Engineer: What is the target?

Analyst: It is RNA polymerase subunit sigma-24 from an unclassified Pedobacter, possibly just one domain of it.

Engineer: We start from two sequences.

Target: MYPSASSNIREILTKVAQGDERAFTLLFNQFYSLLERRMLYFTKSEQLAQEIALDVFLNVWINRRVLQDITCFKSYLLIVSRNHAFNCLKKHKREDNRRKQWMENTVLFLPEQPEDTFDYYSWIDAAVESLPPQQKKIYVLSRSDKMKQAQIAKELDIALETVKKHMVLALRNIKSRLRDFAV

Starting binder, a 66-residue minibinder: MKLTKTAKQALQMQAFFAKEVRGLPEDDPRYIEGKETYQDFAEVLRNENPKIDPAFPEELFEILRA

This is the structural model for those sequences.
């Protein structure tokens, strides 16, 4: 069962792309609960979550030919569902102020104009490199070398309260700089 | 290096769920579900760039939810 389920997903996707409805039922049964759960957490509405999950699977069927080119169906499904959920939430702006505010506060704005590239792999590295030297040293020891703060204090021959203060400042500075990159 | 549309969308969802779990205890069902959803989108990002440092999603989670 499970070893053939692993090879089954690629075979299932190929069959669905060719119009095989039984293969689509297998795909639906395999992923529907995950999708509904993610959409429930995202929308906080059982009714919306179910409607979005069903609409996404309808879209998967309608656009089934692209499935033969998909390397990871779970990733594809999550992105399609995210896009559909945002469109649904935009369409139903009558949600309470809390949901609208939550959506606005957590949306990472991407420039709507053609956009210059930035290296998001160096995002945190750039923020860490911009830290004052002592903050950077303490942050690197804590996060990359996994040292406890008391150990860092002993290693650097400084008070534990100084390590704690610098760590708080470092995290605040990193977070502020990441926000400036529209994250 | 240019971020793909998919990678930007994954990062947006990671930020959304990391912020959603701020202040929640780690045994709260909402924390658990939010972190799992964060990790699902972190996997989307990694699939877009297989060379990503395995530690990056955990580090970003801690920064964003702080």

What is the site like?

Analyst: It is mostly helical. The target offers a basic patch with Arg37, Arg38 and Lys74, and nonpolar surfaces around Phe42, Ile79, Tyr120 and Ile124. All the structures and verdicts on binding here are computed, not measured.

Engineer: Does binding get worse or better with the binder substitutions E33L and I63W?

Analyst: Worse, most likely, and no reliable pose emerges. Binder Glu33 forms salt bridges with target Arg37 and Arg38, which leucine cannot do. Binder Ile63 rests against target Ile124, Ile174 and Lys175, where tryptophan may be too bulky.

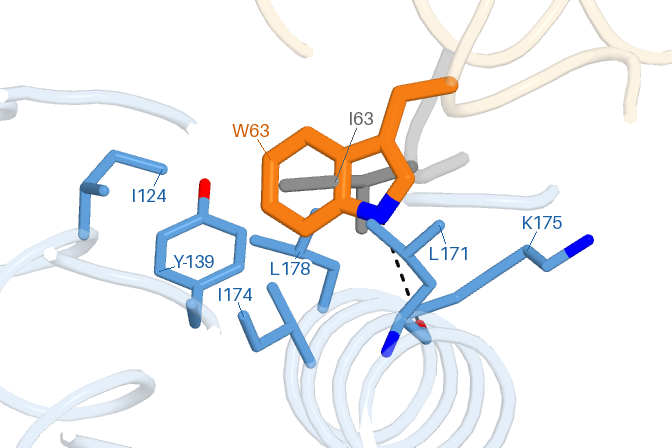
I63W, with the old side chain in gray, the new in orange and target residues, including Ile124, Ile174 and Lys175, in blue. Each close-up shows one of several predicted models, with close polar atoms joined by dashes; only those that persist from model to model count as bonds in the text.

Engineer: After R30K and F41V, how well does it bind?

Analyst: Probably far less well, with no dependable pose. Binder Phe41 lies against target Leu78, Ile79 and Arg82, and the smaller valine could leave a gap. Binder Arg30 bonds to target Tyr41 through its backbone, which lysine could also do, so I suspect position 41 more.

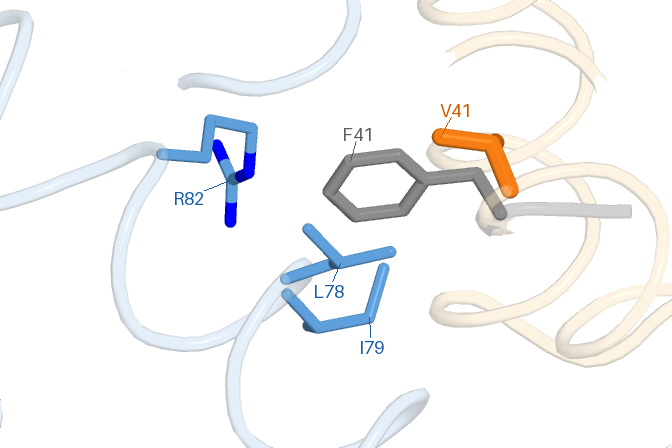
F41V beside target Leu78, Ile79 and Arg82.

Engineer: Is the Q9R, I52T variant going to bind worse?

Analyst: Yes, the prediction is much worse, and its placement is uncertain. Binder Gln9 hydrogen-bonds to target Asn83 and touches Ile79 and Arg82, so arginine would bring like charges together. Threonine at 52 offers target Tyr121 less nonpolar surface than isoleucine does. Either could hurt.

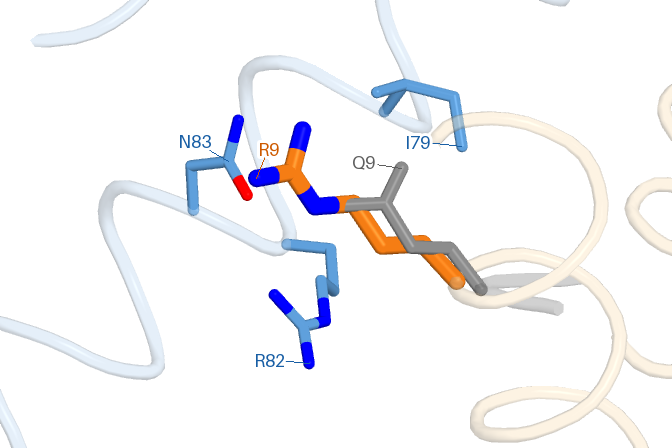
Q9R with target Ile79, Arg82 and Asn83.

Engineer: Judge K8E with F41M: does binding drop?

Analyst: Yes, predicted binding drops steeply, leaving no trustworthy pose. Binder Lys8 leans on target Leu110, in a loop whose Glu115 and Asp116 might repel glutamate. Methionine at 41 stays nonpolar but gives up the flat ring.

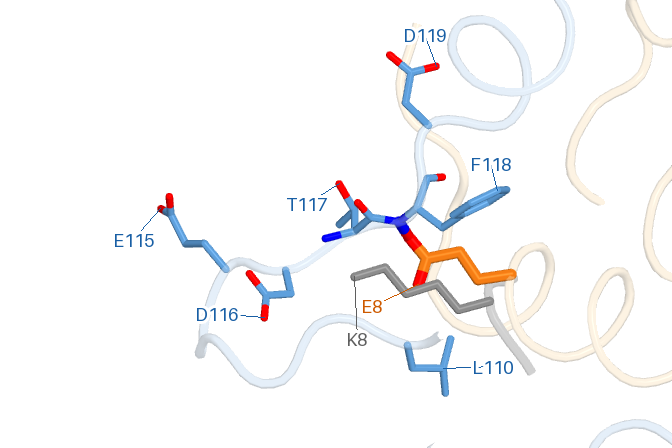
K8E by the target loop containing Leu110, Glu115 and Asp116.

Engineer: Is F41M with N49H worse or better?

Analyst: Far worse, most likely, with the pose unresolved. Binder Asn49 only grazes target Tyr120. That points toward the loss of binder Phe41, common to three poor variants, although it is never changed alone.

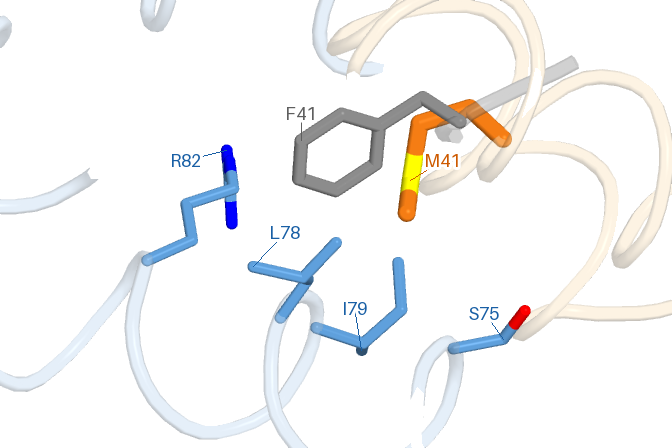
F41M among target Ser75, Leu78, Ile79 and Arg82.

Engineer: How well does it bind after E20K and V44F?

Analyst: Probably much less well, and the model cannot place it firmly. Binder Glu20 pairs with target Lys44, so lysine would turn attraction into repulsion. Binder Val44 sits against target Ser75 and Ile79, perhaps with no room for a ring.

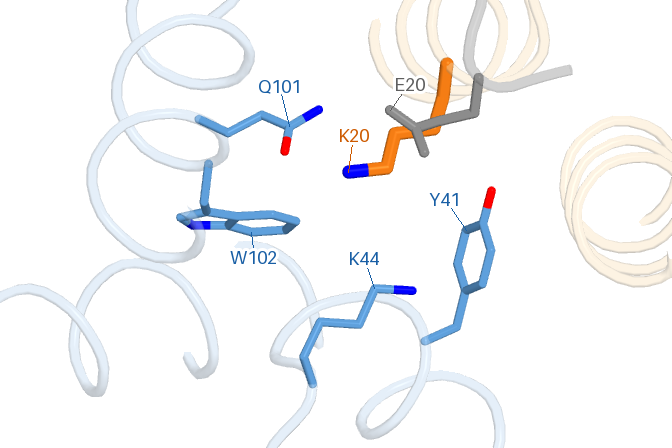
E20K near target Tyr41, Lys44 and Trp102.

Engineer: Will Q12I with L45M bind worse?

Analyst: Yes, far worse by prediction, without a credible pose. Isoleucine cannot replace the hydrogen bond from binder Gln12 to target Arg82. Methionine is more flexible than binder Leu45 and may fit target Tyr120 less snugly.

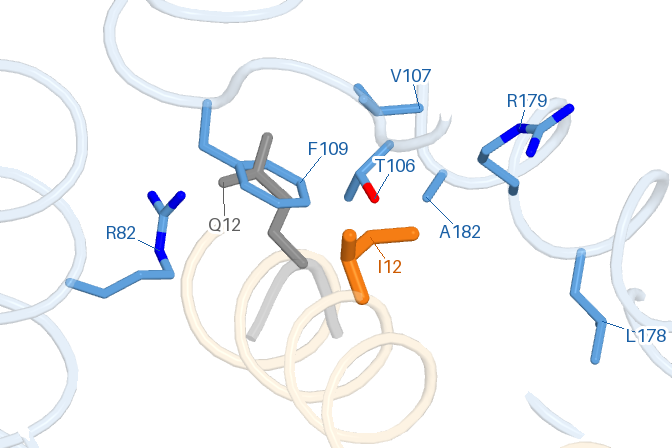
Q12I with target Arg82, Thr106 and Val107.

Engineer: Does binding drop with D40E and I63M?

Analyst: Yes, it is expected to drop sharply, and no pose is convincing. Binder Asp40 bridges target Arg38 and Lys74, and glutamate's extra carbon may misplace the charge. Methionine at 63 changes the shape presented to target Ile124 and Ile174. Conservative substitutions are not necessarily harmless.

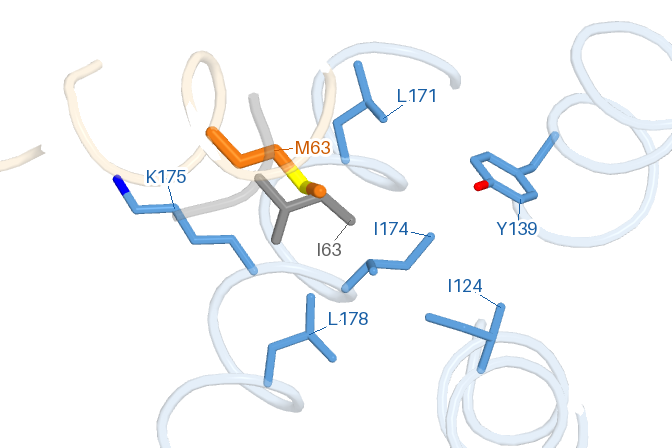
I63M among target Ile124, Ile174 and Lys175.

Engineer: Do M13R and F16L make it worse or better?

Analyst: Worse, most likely, with an uncertain pose. Binder Met13 touches target Phe42 and Arg82, an awkward setting for another positive charge. Binder Phe16 meets target Phe42, Trp102 and Thr106, an aromatic cluster that leucine may fill less well.

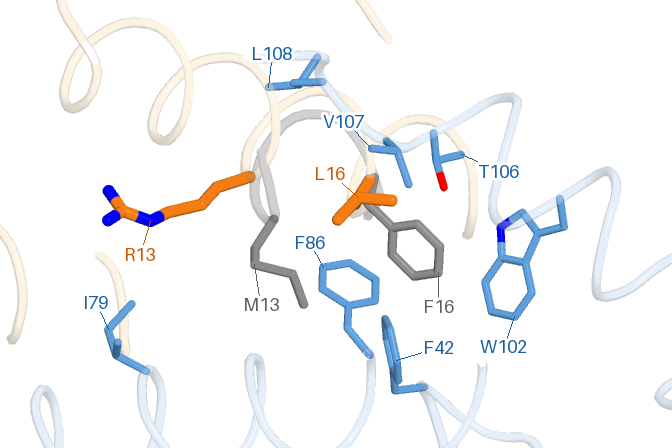
M13R and F16L laid onto the earlier design's pose, near target Phe42, Trp102 and Thr106.

Engineer: After E59R and A66V, how well does it bind?

Analyst: Probably better than before, so this becomes the working design. Binder Glu59 touches target Ile124 and hydrogen-bonds to Tyr139, whereas arginine forms a salt bridge with target Asp125. At 66, alanine's backbone bond to target Lys175 gives way to valine packing against Leu171 and Arg172. Binder Gln12 also gains contact with target Thr106, and Glu62 with Leu171. Both substitutions plausibly help, despite binder Lys19 now nearing the like charge of target Lys175.

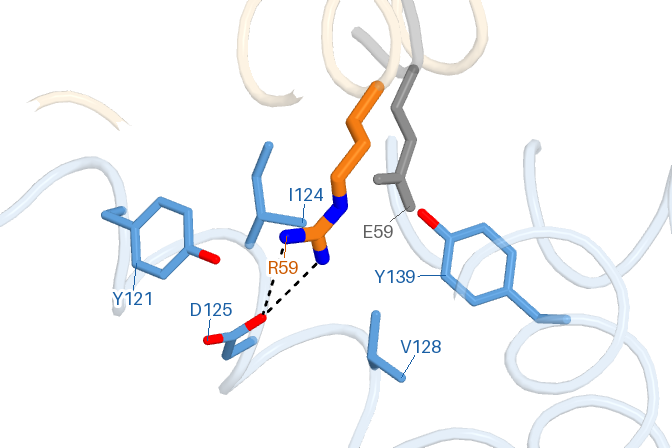
E59R with target Ile124, Asp125 and Tyr139.

Engineer: Is adding T37D and L45F going to make it bind worse?

Analyst: Yes, it is predicted far worse than the working design, with no firm pose. Binder Thr37 lies against target Arg38. Aspartate looks complementary, but might crowd the binder's own Glu33 and Asp40. Phenylalanine at 45 may be too large against target Tyr120.

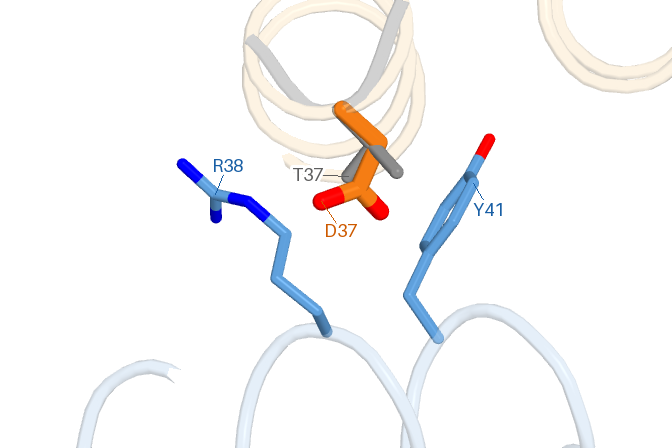
T37D laid onto the earlier design's pose, beside target Arg38 and Tyr41.

Engineer: Judge Q9Y with F17M: does binding drop?

Analyst: Yes, heavily in the prediction, and the pose is in doubt. Tyrosine needs more space than binder Gln9 occupies by target Ile79, Arg82 and Asn83. Replacing binder Phe17 removes a ring from beside target Tyr41 and Phe42. Either may be responsible.

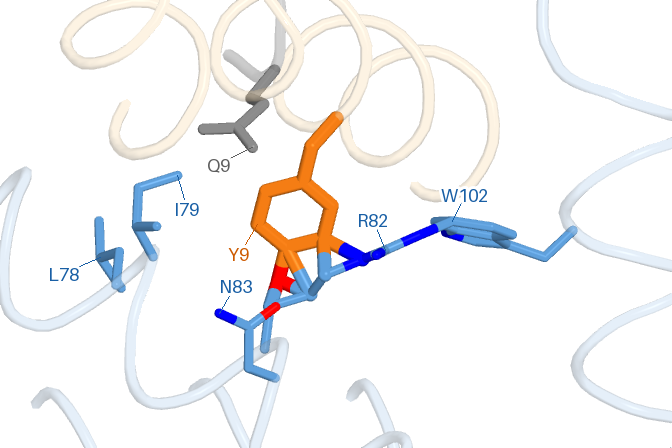
Q9Y near target Ile79, Arg82 and Asn83.

Engineer: Is binding worse or better with M1L and R59K?

Analyst: Worse, most likely. Binder residue 1 trades packing on target Tyr120 for a backbone bond with Glu115, and binder Leu3 loses target Phe118. Lys59 touches target Ile124 but makes no salt bridge with Asp125. Positive charge alone seems insufficient there; arginine's reach may matter.

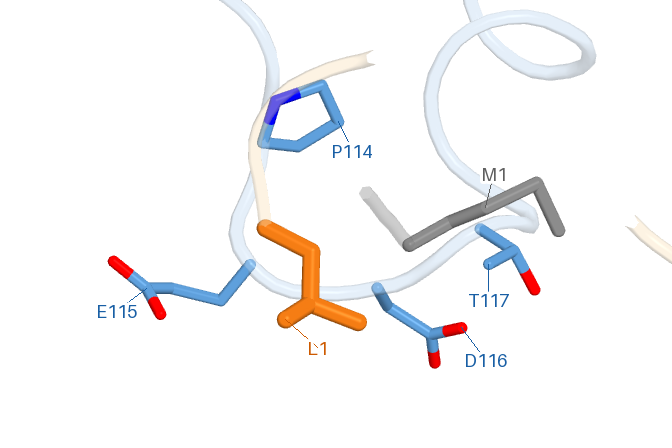
M1L, with the old binder laid onto the new pose, near target Pro114, Glu115 and Asp116.

Engineer: How well does it bind after T37A and E62D?

Analyst: Probably better, and both substitutions join the working design. Their own contacts do not explain it: binder Ala37 still touches target Arg38, and Asp62 keeps the salt bridge to target Arg143 and the contact with Leu171. Small shifts elsewhere may count. Binder Met1 gains a backbone bond with target Phe118, Arg59 meets target Ile124, and Lys19 leaves target Lys175. However, binder Phe17 loses target Phe42, and Asn49 loses Tyr120.

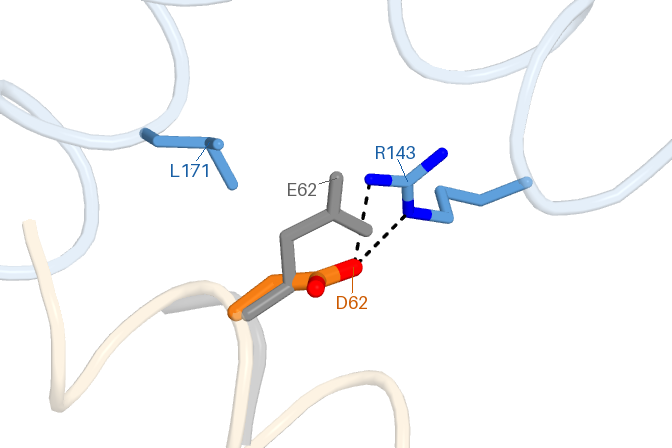
E62D beside target Arg143 and Leu171.

Engineer: Will Q9L with V66L bind worse?

Analyst: Yes, much worse according to the prediction. Binder Leu9 retains target Ile79 but loses Arg82 and the hydrogen bond to Asn83. Binder Leu66 keeps target Leu171 and bonds to Lys175 through its backbone, but loses Arg172. All three replacements of Gln9 belong to poor variants, suggesting that its slim, neutral amide suits this spot.

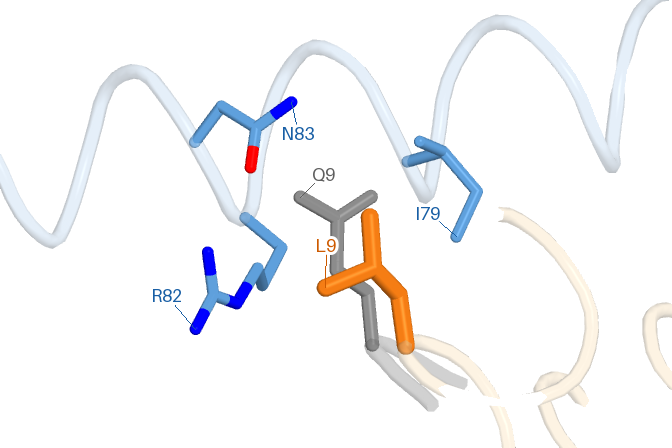
Q9L with target Ile79, Arg82 and Asn83.

Engineer: Does binding drop with M1I and R59M?

Analyst: Yes, it is expected to drop. Binder Met59 touches target Tyr139 and Arg143 but gives up arginine's bonds to Asp125 and Tyr139. Binder Ile1 swaps the backbone bond with target Phe118 for one with Asp119, and meets Tyr121. Binder Gln9, Gln12 and Asp53 also lose packing. Losing the Asp125 salt bridge again looks costly, though position 1 changes both times too.

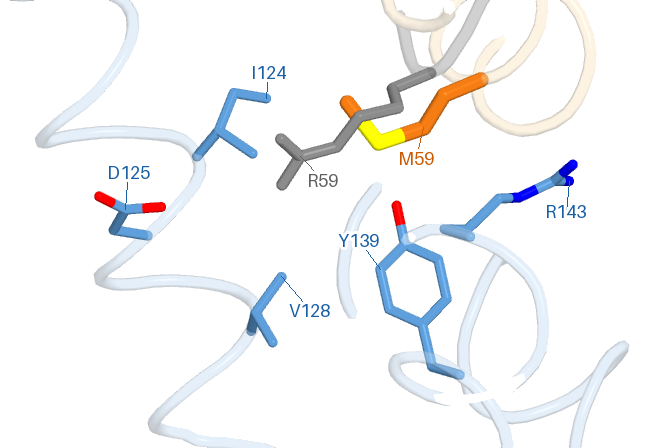
R59M among target Asp125, Tyr139 and Arg143.

Engineer: Do K19N and R30E make binding worse or better?

Analyst: Better, most likely, and the working design takes both. Binder Lys19 merely touches target Asn105, while asparagine adds hydrogen bonds to Asn105 and Lys175. Binder Glu30 keeps the backbone bond to target Tyr41, packs against it, and takes over the Lys44 salt bridge from binder Glu20. Binder Lys2 and Leu3 gain backbone bonds with target Tyr120 and Glu115, respectively. Removing positive charges near target lysines plausibly helps.

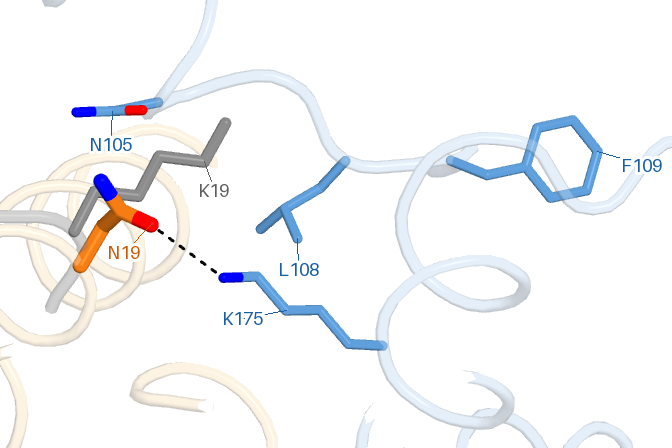
K19N near target Asn105 and Lys175.

Engineer: After A15Q and V66M, how well does it bind?

Analyst: Probably less well than before. Binder residue 15 moves from target Leu108 to Phe109. Binder Met66 reaches target Val168 and keeps Leu171, but loses Arg172 and the backbone bond to Lys175. The new backbone bonds of binder Lys2 and Leu3 disappear, as does Asn19's bond to target Asn105. Longer side chains may be nudging the binder out of position.

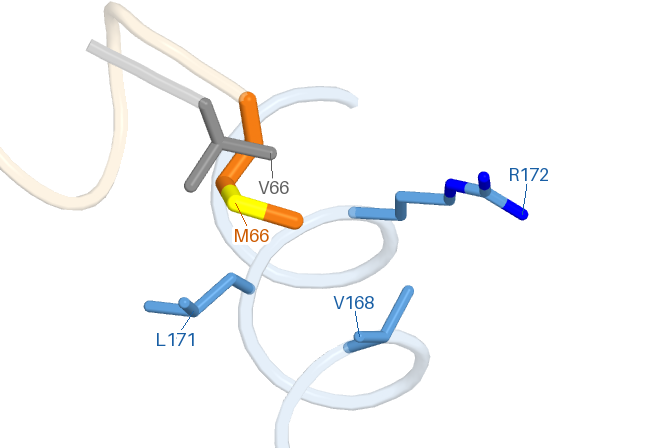
V66M with target Val168, Leu171 and Arg172.

Engineer: Which design is best overall?

Analyst: The working design carrying K19N, R30E, T37A, E59R, E62D and A66V. It is predicted to bind far better than the start, with a confidently modelled interface.

Final binder: MKLTKTAKQALQMQAFFANEVRGLPEDDPEYIEGKEAYQDFAEVLRNENPKIDPAFPERLFDILRV

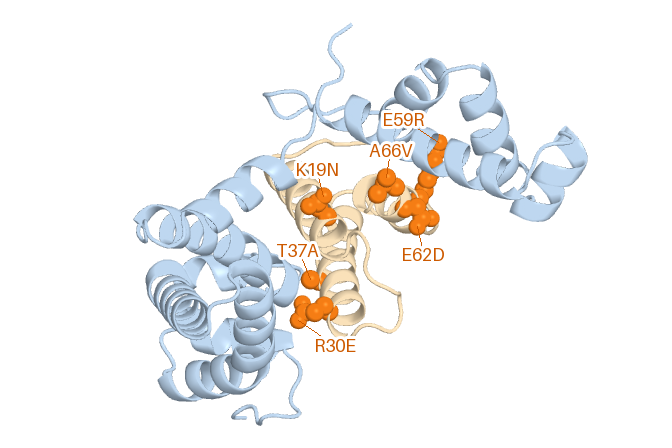
The final complex, with the target pale blue, the binder pale orange and side chains that differ from the start as orange spheres.

Engineer: What does this target want from a binder?

Analyst: Substitutions come in pairs, so each preference is an inference. The predictions favor keeping the binder's nonpolar contacts: Phe41 and Val44 at target Ile79, Met13 and Phe16 at Phe42 and Trp102, Leu45 at Tyr120, and Ile63 at Ile124 and Ile174. Compact valine at 66 appears to suit target Leu171 and Arg172.

They also favor matched charges: binder Glu33 and Asp40 at the basic patch around target Arg38, Glu30 at Lys44, Asp62 at Arg143, and Arg59 at Asp125. Neutral amides fit at binder positions 9 and 12, beside target Arg82, and at 19, between Asn105 and Lys175.

They disfavor replacing binder Gln9 or Phe41, enlarging side chains at 44, 45, 63 or 66, and bringing positive charge up to the target's lysines and arginines.